Shaping a minibinder against a UspA domain

The starting design is a helical minibinder of 63 residues that lays its second and fourth helices against a UspA domain-containing protein from Desulfarculaceae. All structures and contacts here are computed, and each change in binding is a model's judgment of the interface, with nothing measured.

Target: MIAYKNILYCTDFSEDAEIALHHAVDLARRHGAKLHILHCPHSTMRYMPTETDEGAEPGDVTYASPELLAKITEDLKARYAAKVEGIDVVWVVLAGTPFVEILRYVRENDVDLVVMGMEGASVREDTHYGSTVEQVAKRCPCHVMAIRNPERTYTL

Starting binder: GMRVEDIKKSDDYDWILEAFIQEVGKELAEEVAEKFLKWLEENGLDPTFDNFSEFHKKYLANQ

Folding the sequences together gives this model.
Amino acid sequence: MIAYKNILYCTDFSEDAEIALHHAVDLARRHGAKLHILHCPHSTMRYMPTETDEGAEPGDVTYASPELLAKITEDLKARYAAKVEGIDVVWVVLAGTPFVEILRYVRENDVDLVVMGMEGASVREDTHYGSTVEQVAKRCPCHVMAIRNPERTYTL
Amino acid sequence: GMRVEDIKKSDDYDWILEAFIQEVGKELAEEVAEKFLKWLEENGLDPTFDNFSEFHKKYLANQ
């Protein structure tokens, strides 16, 4: 019999992610699973100039300090704690590229189901924004549940 | 470790390029990805998520 033991819920606070929370919570309760709530805050890489440091510009790079990560973690808890009462929850905030950090976390923590929103927010205006869920689903060693707002209508 | 040209032919190049598109934008992604691949080759490292995360952390640690 297959039963989920470690469910990972990933959030970027988008509408689809907020809907996905309800699915993750319901599954965690039904299976008696540990619920990992993960947020990967936006990070800006320092632009690496040419091959010399003399040409380096001070980046607008902001790397999440331990103090900033702690604040983000408290905000995450404040947002979701009331919605996850009675569940064994692990709160996770990771700096880095979201789909990379999600996949690393899945491997390291025996995650057997990932729950996340179908559509998220773009980080940069000029990027080809590949959906984080697309990159995770392509490469995840466990099941991935992608949740969308059922009220959203598409022309097919 | 793999050589730069071998990595570029592998399935790993796709996710590496996508990760740098997200981090530095489409215009710069190939340039920065090339630096990552050279770093891997110079250090005898494979193109893994762990090594990408280490590269990312190393080049963001100057704050």
């Amino acid at each position: 019999m297959i039963a989920y033991k470690n469910i990972l819920y990933c959030t970027d606070f988008s509408e689809d992610a907020e809907i996905a929370l309800h699915h993750a919570v319901d599954l965690a309760r039904r299976h008696g699973a540990k619920l990992h709530i993960l947020h990967c805050p936006h990070s800006t890489m320092r632009y690496m100039p040419t091959e010399t440091d003399e040409g380096a510009e001070p980046g607008d790079v902001t790397y999440a300090s331990p103090e900033l990560l702690a604040k983000i973690t408290e905000d995450l808890k404040a947002r979701y704690a009331a919605k996850v009462e009675g569940i064994d929850v692990v709160w996770v905030v990771l700096a880095g590229t979201p789909f990379v950090e999600i996949l690393r976390y899945v491997r390291e923590n025996d995650v057997d189901l990932v729950v996340m929103g179908m559509e998220g927010a773009s980080v940069r205006e000029d990027t080809h924004y590949g959906s984080t869920v697309e990159q995770v689903a392509k490469r995840c060693p466990c099941h991935v549940m992608a949740i969308r707002n059922p009220e959203r209508t598409y022309t097919l | 470790g793999m050589r730069v040209e071998d990595i570029k032919k592998s399935d790993d190049y796709d996710w590496i390029l996508e990760a740098f598109i997200q981090e530095v934008g489409k215009e710069l992604a190939e340039e920065v990805a090339e630096k990552f691949l050279k770093w891997l080759e110079e250090n005898g490292l494979d193109p893994t998520f762990d090594n990408f995360s280490e590269f990312h952390k190393k080049y963001l640690a100057n704050q």

On binder helix 2, W15, E18, A19 and Q22 surround target F99, while E23 hydrogen-bonds to target T97. On helix 4, F49 and F52 cover target V100, D50 forms salt bridges with target R104 and R107, and S53 hydrogen-bonds to target E101 and R104. Each step swaps binder residues in the baseline, the best design so far.

Problem 1. Is predicted binding preserved, improved or reduced following I21Q, E31K, S53Q and Q63H?

Solution. Reduced. On helix 4, Q53 still leans on target R104 but lacks the serine's hydrogen bonds. The other positions have little or no contact before or after. Position 53 is a suspect, though the swaps are not tested apart.

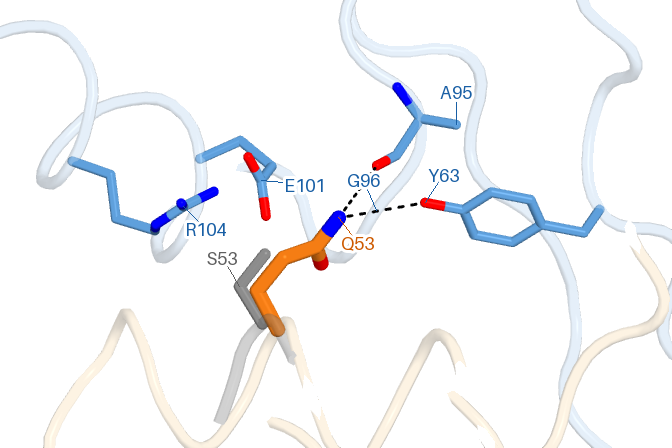
S53Q near target E101 and R104, with the old side chain gray, the new one orange and target residues blue. Only one of the repeated predictions is pictured each time, with dashes for its possible hydrogen bonds; the discussion ignores those that don't recur across predictions.

Problem 2. What's the predicted effect of F49I on binding?

Solution. Positive. At this helix 4 site, isoleucine keeps the phenylalanine's contacts with target V100, L103 and R104, reaches R107, and adds a backbone hydrogen bond to R104. The pose shifts: binder D14 gains a salt bridge to target K138, while binder S53 loses its bond to target E101. A smaller, branched side chain may let the helices settle better. I49 joins the baseline.

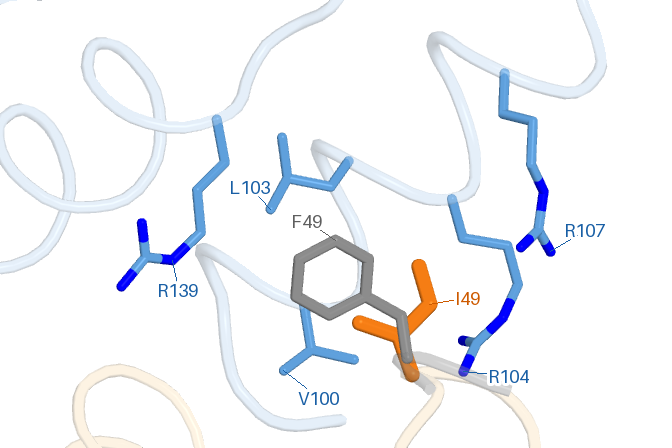
F49I among target V100, L103, R104 and R107.

Problem 3. Would you call D50I a gain or a loss for predicted binding?

Solution. Seemingly a large loss. The model can no longer place the binder reliably. Aspartate on helix 4 pairs with target R104 and R107, and isoleucine offers those positive charges nothing, which likely explains the drop.

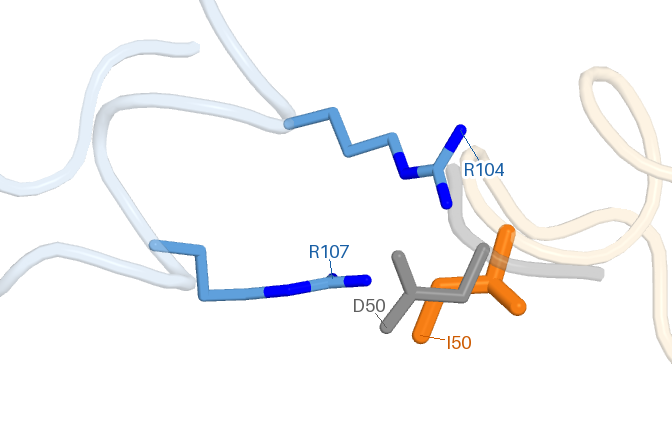
D50I with target R104 and R107.

Problem 4. Do E18H, Q22M, E23I and K57Y preserve, improve or reduce predicted binding?

Solution. They reduce it sharply, leaving the pose uncertain. In the baseline, binder E18 and Q22 hydrogen-bond to target S131, E23 to target H42 and T97, and the K57 backbone to target Y63. Stripping polar groups from helix 2 is a plausible cause, but no single swap can be blamed.

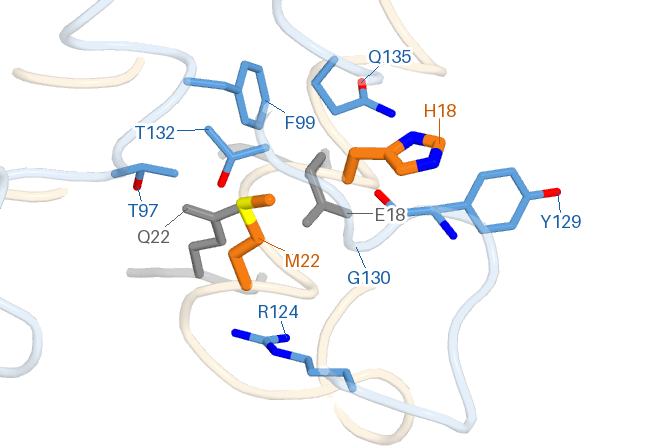
Q22M and E18H near target T97, F99 and Q135.

Problem 5. How do Q22L, G25Y and L60F affect predicted binding?

Solution. Negatively, and by a lot. No dependable pose emerges. Leucine cannot make binder Q22's hydrogen bond to target S131. Rings also replace the tiny loop residue G25 and helix 4's L60, which rests against target T44, V61 and Y63, so crowding may contribute.

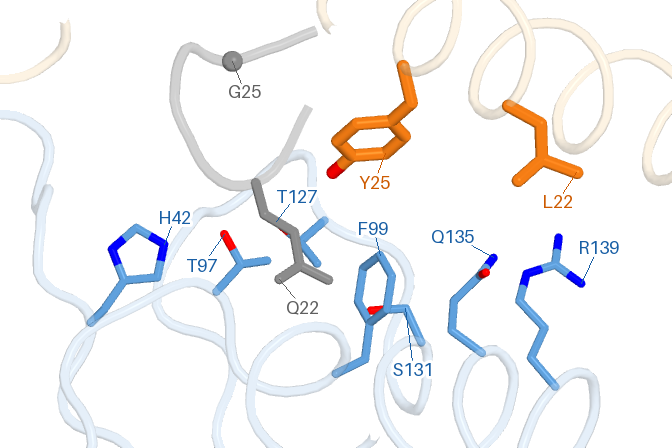
Q22L and G25Y near target H42, F99 and S131, with the variant laid onto the earlier pose.

Problem 6. Is the variant with W15S, Q22H, I49W and K57G a predicted gain or loss?

Solution. Seemingly a heavy loss, with no trustworthy placement. Serine removes the broad ring that binder W15 sets against target F99 and R139, while tryptophan puts bulk where I49 fits by target V100 and L103. Either could hurt, as could the other swaps.

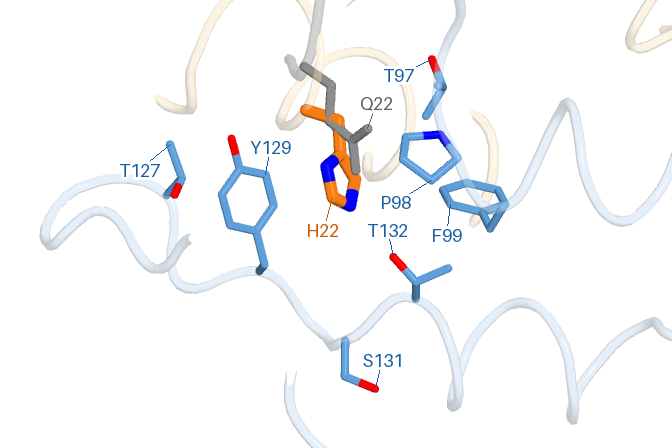
Q22H near target T97, F99 and S131.

Problem 7. Is predicted binding preserved, improved or reduced after W15M, A19L and D50I?

Solution. Greatly reduced, and the pose is unresolved. D50I does comparable harm alone, so we learn little about the two helix 2 swaps flanking target F99.

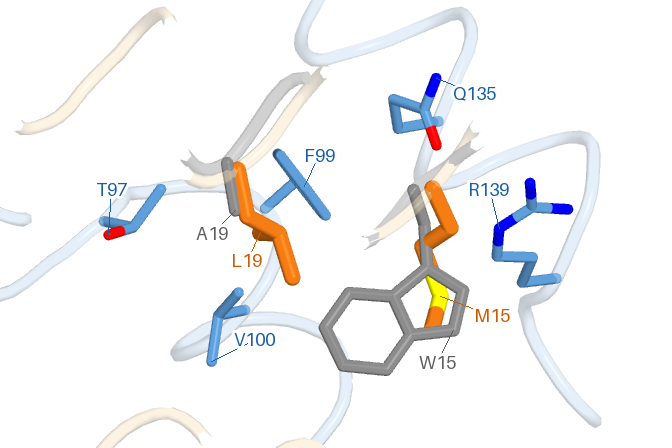
W15M and A19L around target F99 and R139, with the variant laid onto the earlier pose.

Problem 8. What's the predicted effect of A19P, Q22L, K57E and L60A?

Solution. Strongly negative. The binder finds no convincing seat. Proline tends to disrupt a helix, and here it replaces an alanine touching target F99. Binder Q22's amide and much of L60's side chain go too, so the cause stays open.

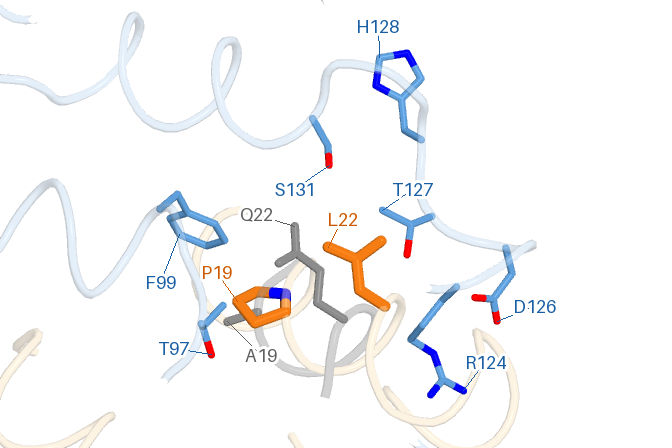
Q22L and A19P near target T97, F99 and S131, with the variant laid onto the earlier pose.

Problem 9. Would you expect a gain or a loss in binding from V24K, F52Y and L60P?

Solution. Seemingly a loss. Binder Y52 keeps target V100 and adds a hydrogen bond to T97, while K24 finds no steady partner. P60 holds target Y63 but trades T44 and V61 for A56, and the pose shifts. Proline may unsettle the end of helix 4, outweighing any new contact.

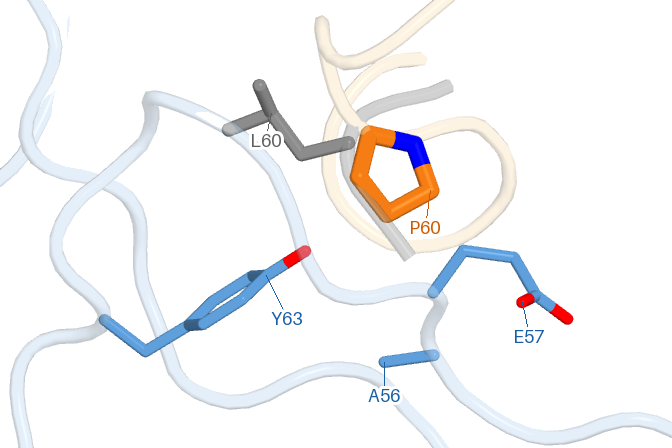
L60P near target A56, E57 and Y63, with the old binder laid onto the new pose.

Problem 10. Does N62A preserve, improve or reduce predicted binding?

Solution. It preserves it. Neither side chain has a lasting target contact at this end of helix 4. The baseline keeps N62.

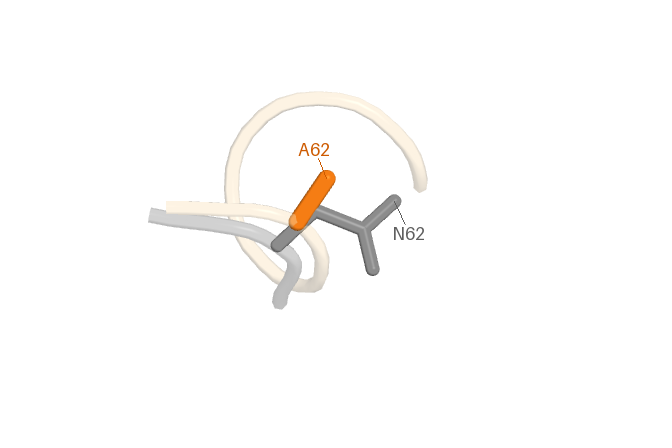
N62A, with no target residue close enough to draw.

Problem 11. What do K9Q, L37M and S53V do to predicted binding?

Solution. Help. Binder V53 trades the serine's hydrogen bond to target R104 for nonpolar contact with it, and I49 loses its backbone bond to that arginine. Valine may suit the arginine's hydrocarbon stem. Positions 9 and 37, on helices 1 and 3, stay off the target, making V53 the likeliest contributor, though it is not isolated. All three enter the baseline.

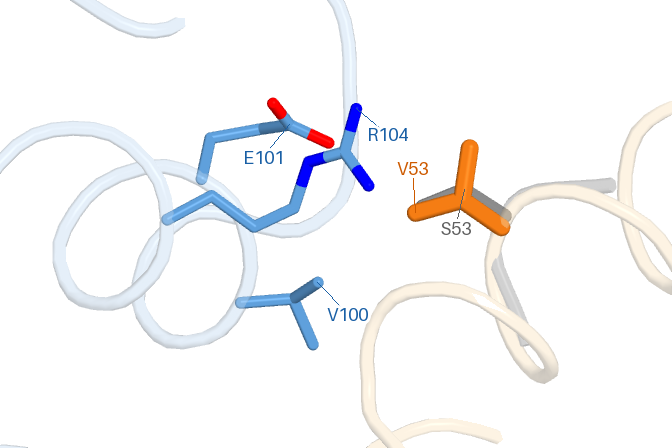
S53V beside target V100, E101 and R104.

Problem 12. Do D14Q, E18H, F52Q and H56N add up to a predicted gain or loss?

Solution. Seemingly a large loss. Binder Q14 gives up the salt bridges to target K138 and R139, and Q52 only grazes the V100 that phenylalanine covers. N56 contributes little. In a shifted pose, H18 and its helix 2 neighbours gather on target Y129, while binder L60 leaves target Y63. The new contacts apparently cannot repay the lost charge pairing and packing.

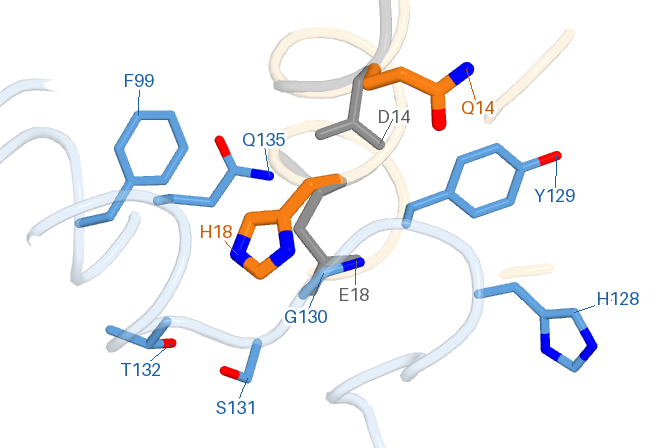
E18H and D14Q near target F99, Y129 and Q135, with the old binder laid onto the new pose.

Problem 13. Is predicted binding preserved, improved or reduced by F52Y alone?

Solution. Preserved. The ring stays on target V100 and the added hydroxyl bonds to T97, but binder Q22 loses its contact with T97, perhaps an even trade. The baseline keeps F52. This also points suspicion in step 9 toward the other swaps.

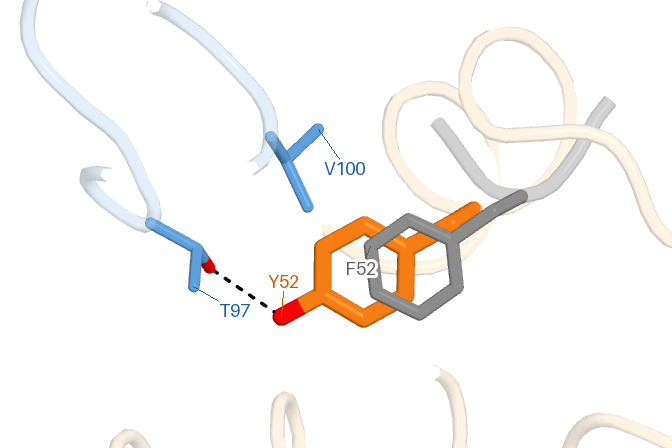
F52Y with target T97 and V100.

Problem 14. What's the predicted effect of D50Y?

Solution. Negative, and strongly so. Tyrosine lies against target R104, but the salt bridges to R104 and R107 vanish. Since isoleucine also fares badly here, negative charge seems to be what matters.

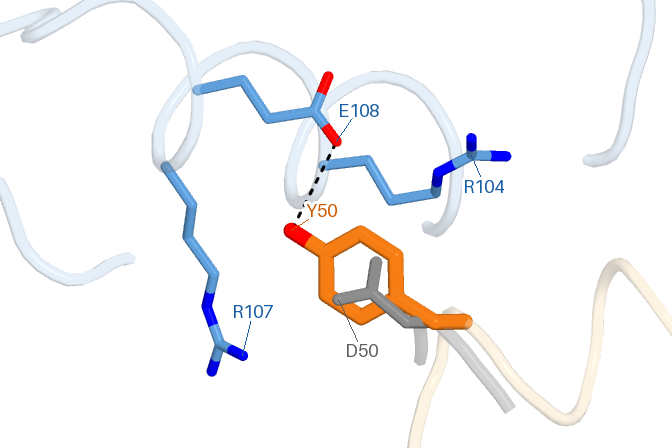
D50Y near target R104, R107 and E108.

Problem 15. Are Q22M, K26S, D50E and F52M a gain or a loss for predicted binding?

Solution. Seemingly a severe loss, with no reliable pose. Binder Q22's amide by target S131 and F52's ring on target V100 both disappear, while loop position 26 has no steady contact to lose. E50 keeps the charge at greater length, but cannot be judged in this company.

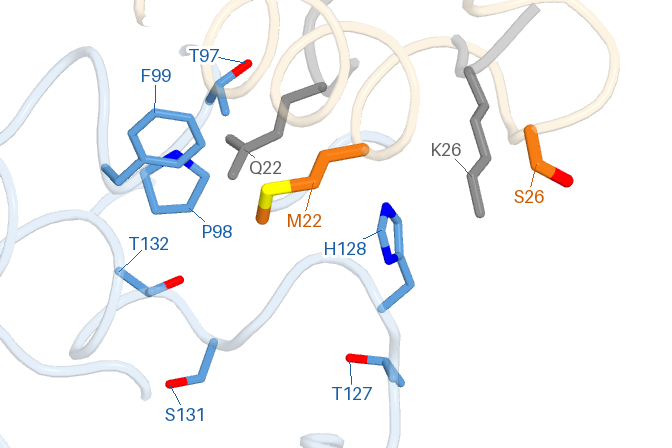
Q22M and K26S near target T97, F99 and S131.

Problem 16. Do E18Y, A19R, E23L and L60M leave predicted binding preserved, improved or reduced?

Solution. Much reduced, and the placement is doubtful. Leucine cannot supply binder E23's hydrogen bonds to target S43 and T97, and larger side chains at 18 and 19 may crowd target F99. L60, against target V61 and Y63, changes too, so the blame cannot be divided.

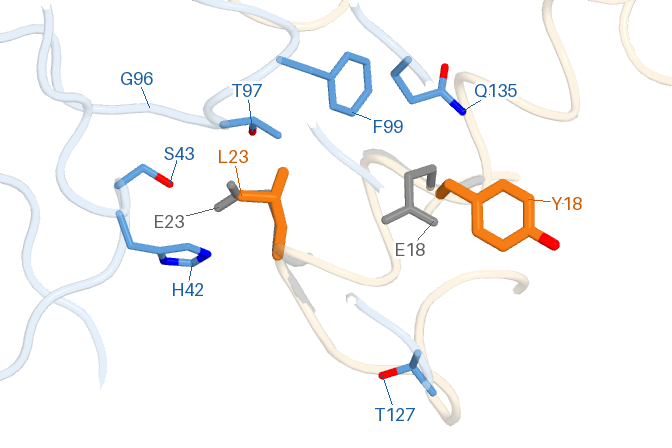
E18Y and E23L near target S43, T97 and F99, with the variant laid onto the earlier pose.

Problem 17. What's the predicted effect of Q9E, M37L, E42A and H56F?

Solution. Neutral. On helix 4, F56 rests against target T44, where histidine only brushes S43. The other positions lie off the interface. The added contact brings no clear benefit, and the baseline stands.

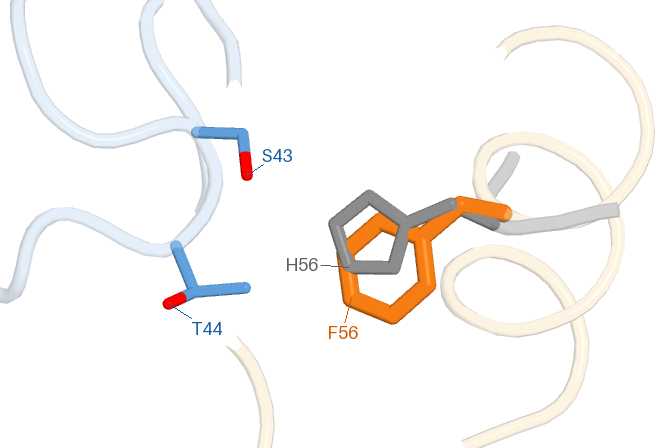
H56F beside target S43 and T44.

Problem 18. Would you call I21R, K26S, F52Y and H56F a predicted gain or loss?

Solution. Seemingly a gain. Binder Y52 hydrogen-bonds to target T97 while covering V100, F56 settles against target S43, and E23 gains a bond to target H42. Binder R21 and S26 merely skim target D126, though arginine complements its charge. F52Y is neutral alone and H56F is part of a neutral set, so the benefit may depend on the combination. All four join the baseline.

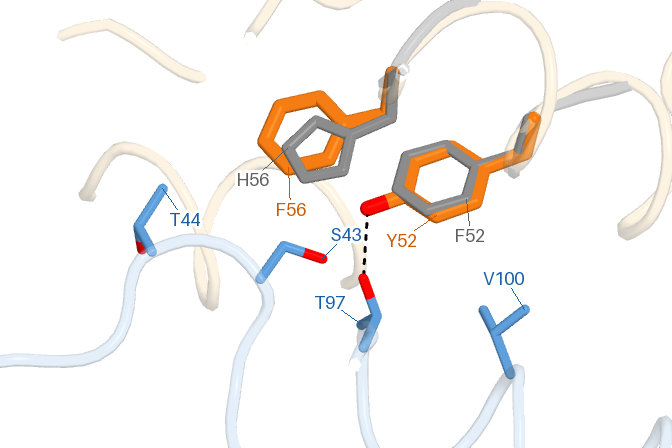
F52Y and H56F with target S43, T44, T97 and V100.

Problem 19. Is predicted binding preserved, improved or reduced following S26K?

Solution. Preserved. Restoring lysine in this loop removes only a faint contact with target D126, suggesting that serine is not what drives the previous gain. The baseline keeps S26.

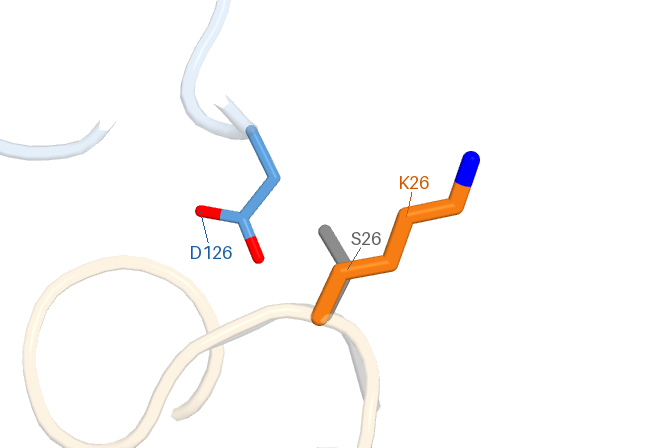
S26K near target D126.

The best design is that of step 18, carrying K9Q, I21R, K26S, L37M, F49I, F52Y, S53V and H56F. Its modelled interface is confident, and it is predicted to bind far better than the start.

Final binder: GMRVEDIKQSDDYDWILEAFRQEVGSELAEEVAEKFMKWLEENGLDPTIDNYVEFFKKYLANQ

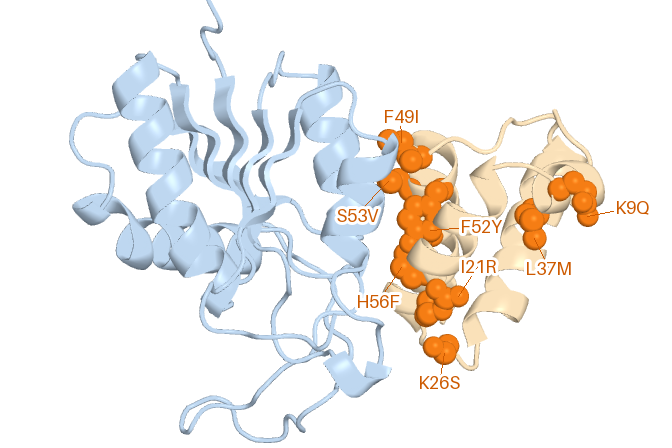
The final complex, with the target pale blue, the binder pale orange and side chains that differ from the start as orange spheres.

What does this target want? The predictions favor nonpolar cover with acidic side chains alongside. The clearest evidence is on binder helix 4: isoleucine at 49 against target V100 and L103, and aspartate at 50 facing target R104 and R107. With less certain individual credit, they favor an aromatic ring at 52 over target V100, valine at 53 against target R104, and F56 and L60 by target S43 and Y63.

On helix 2, where the evidence comes from grouped swaps, they favor keeping W15 and a small A19 against target F99, D14 paired with target K138 and R139, E18 and Q22 bonded to target S131, and E23 bonded to target H42, T44 and T97. They argue against removing the charge at 50 and, more tentatively, against stripping helix 2 of its polar groups or putting proline into either binding helix.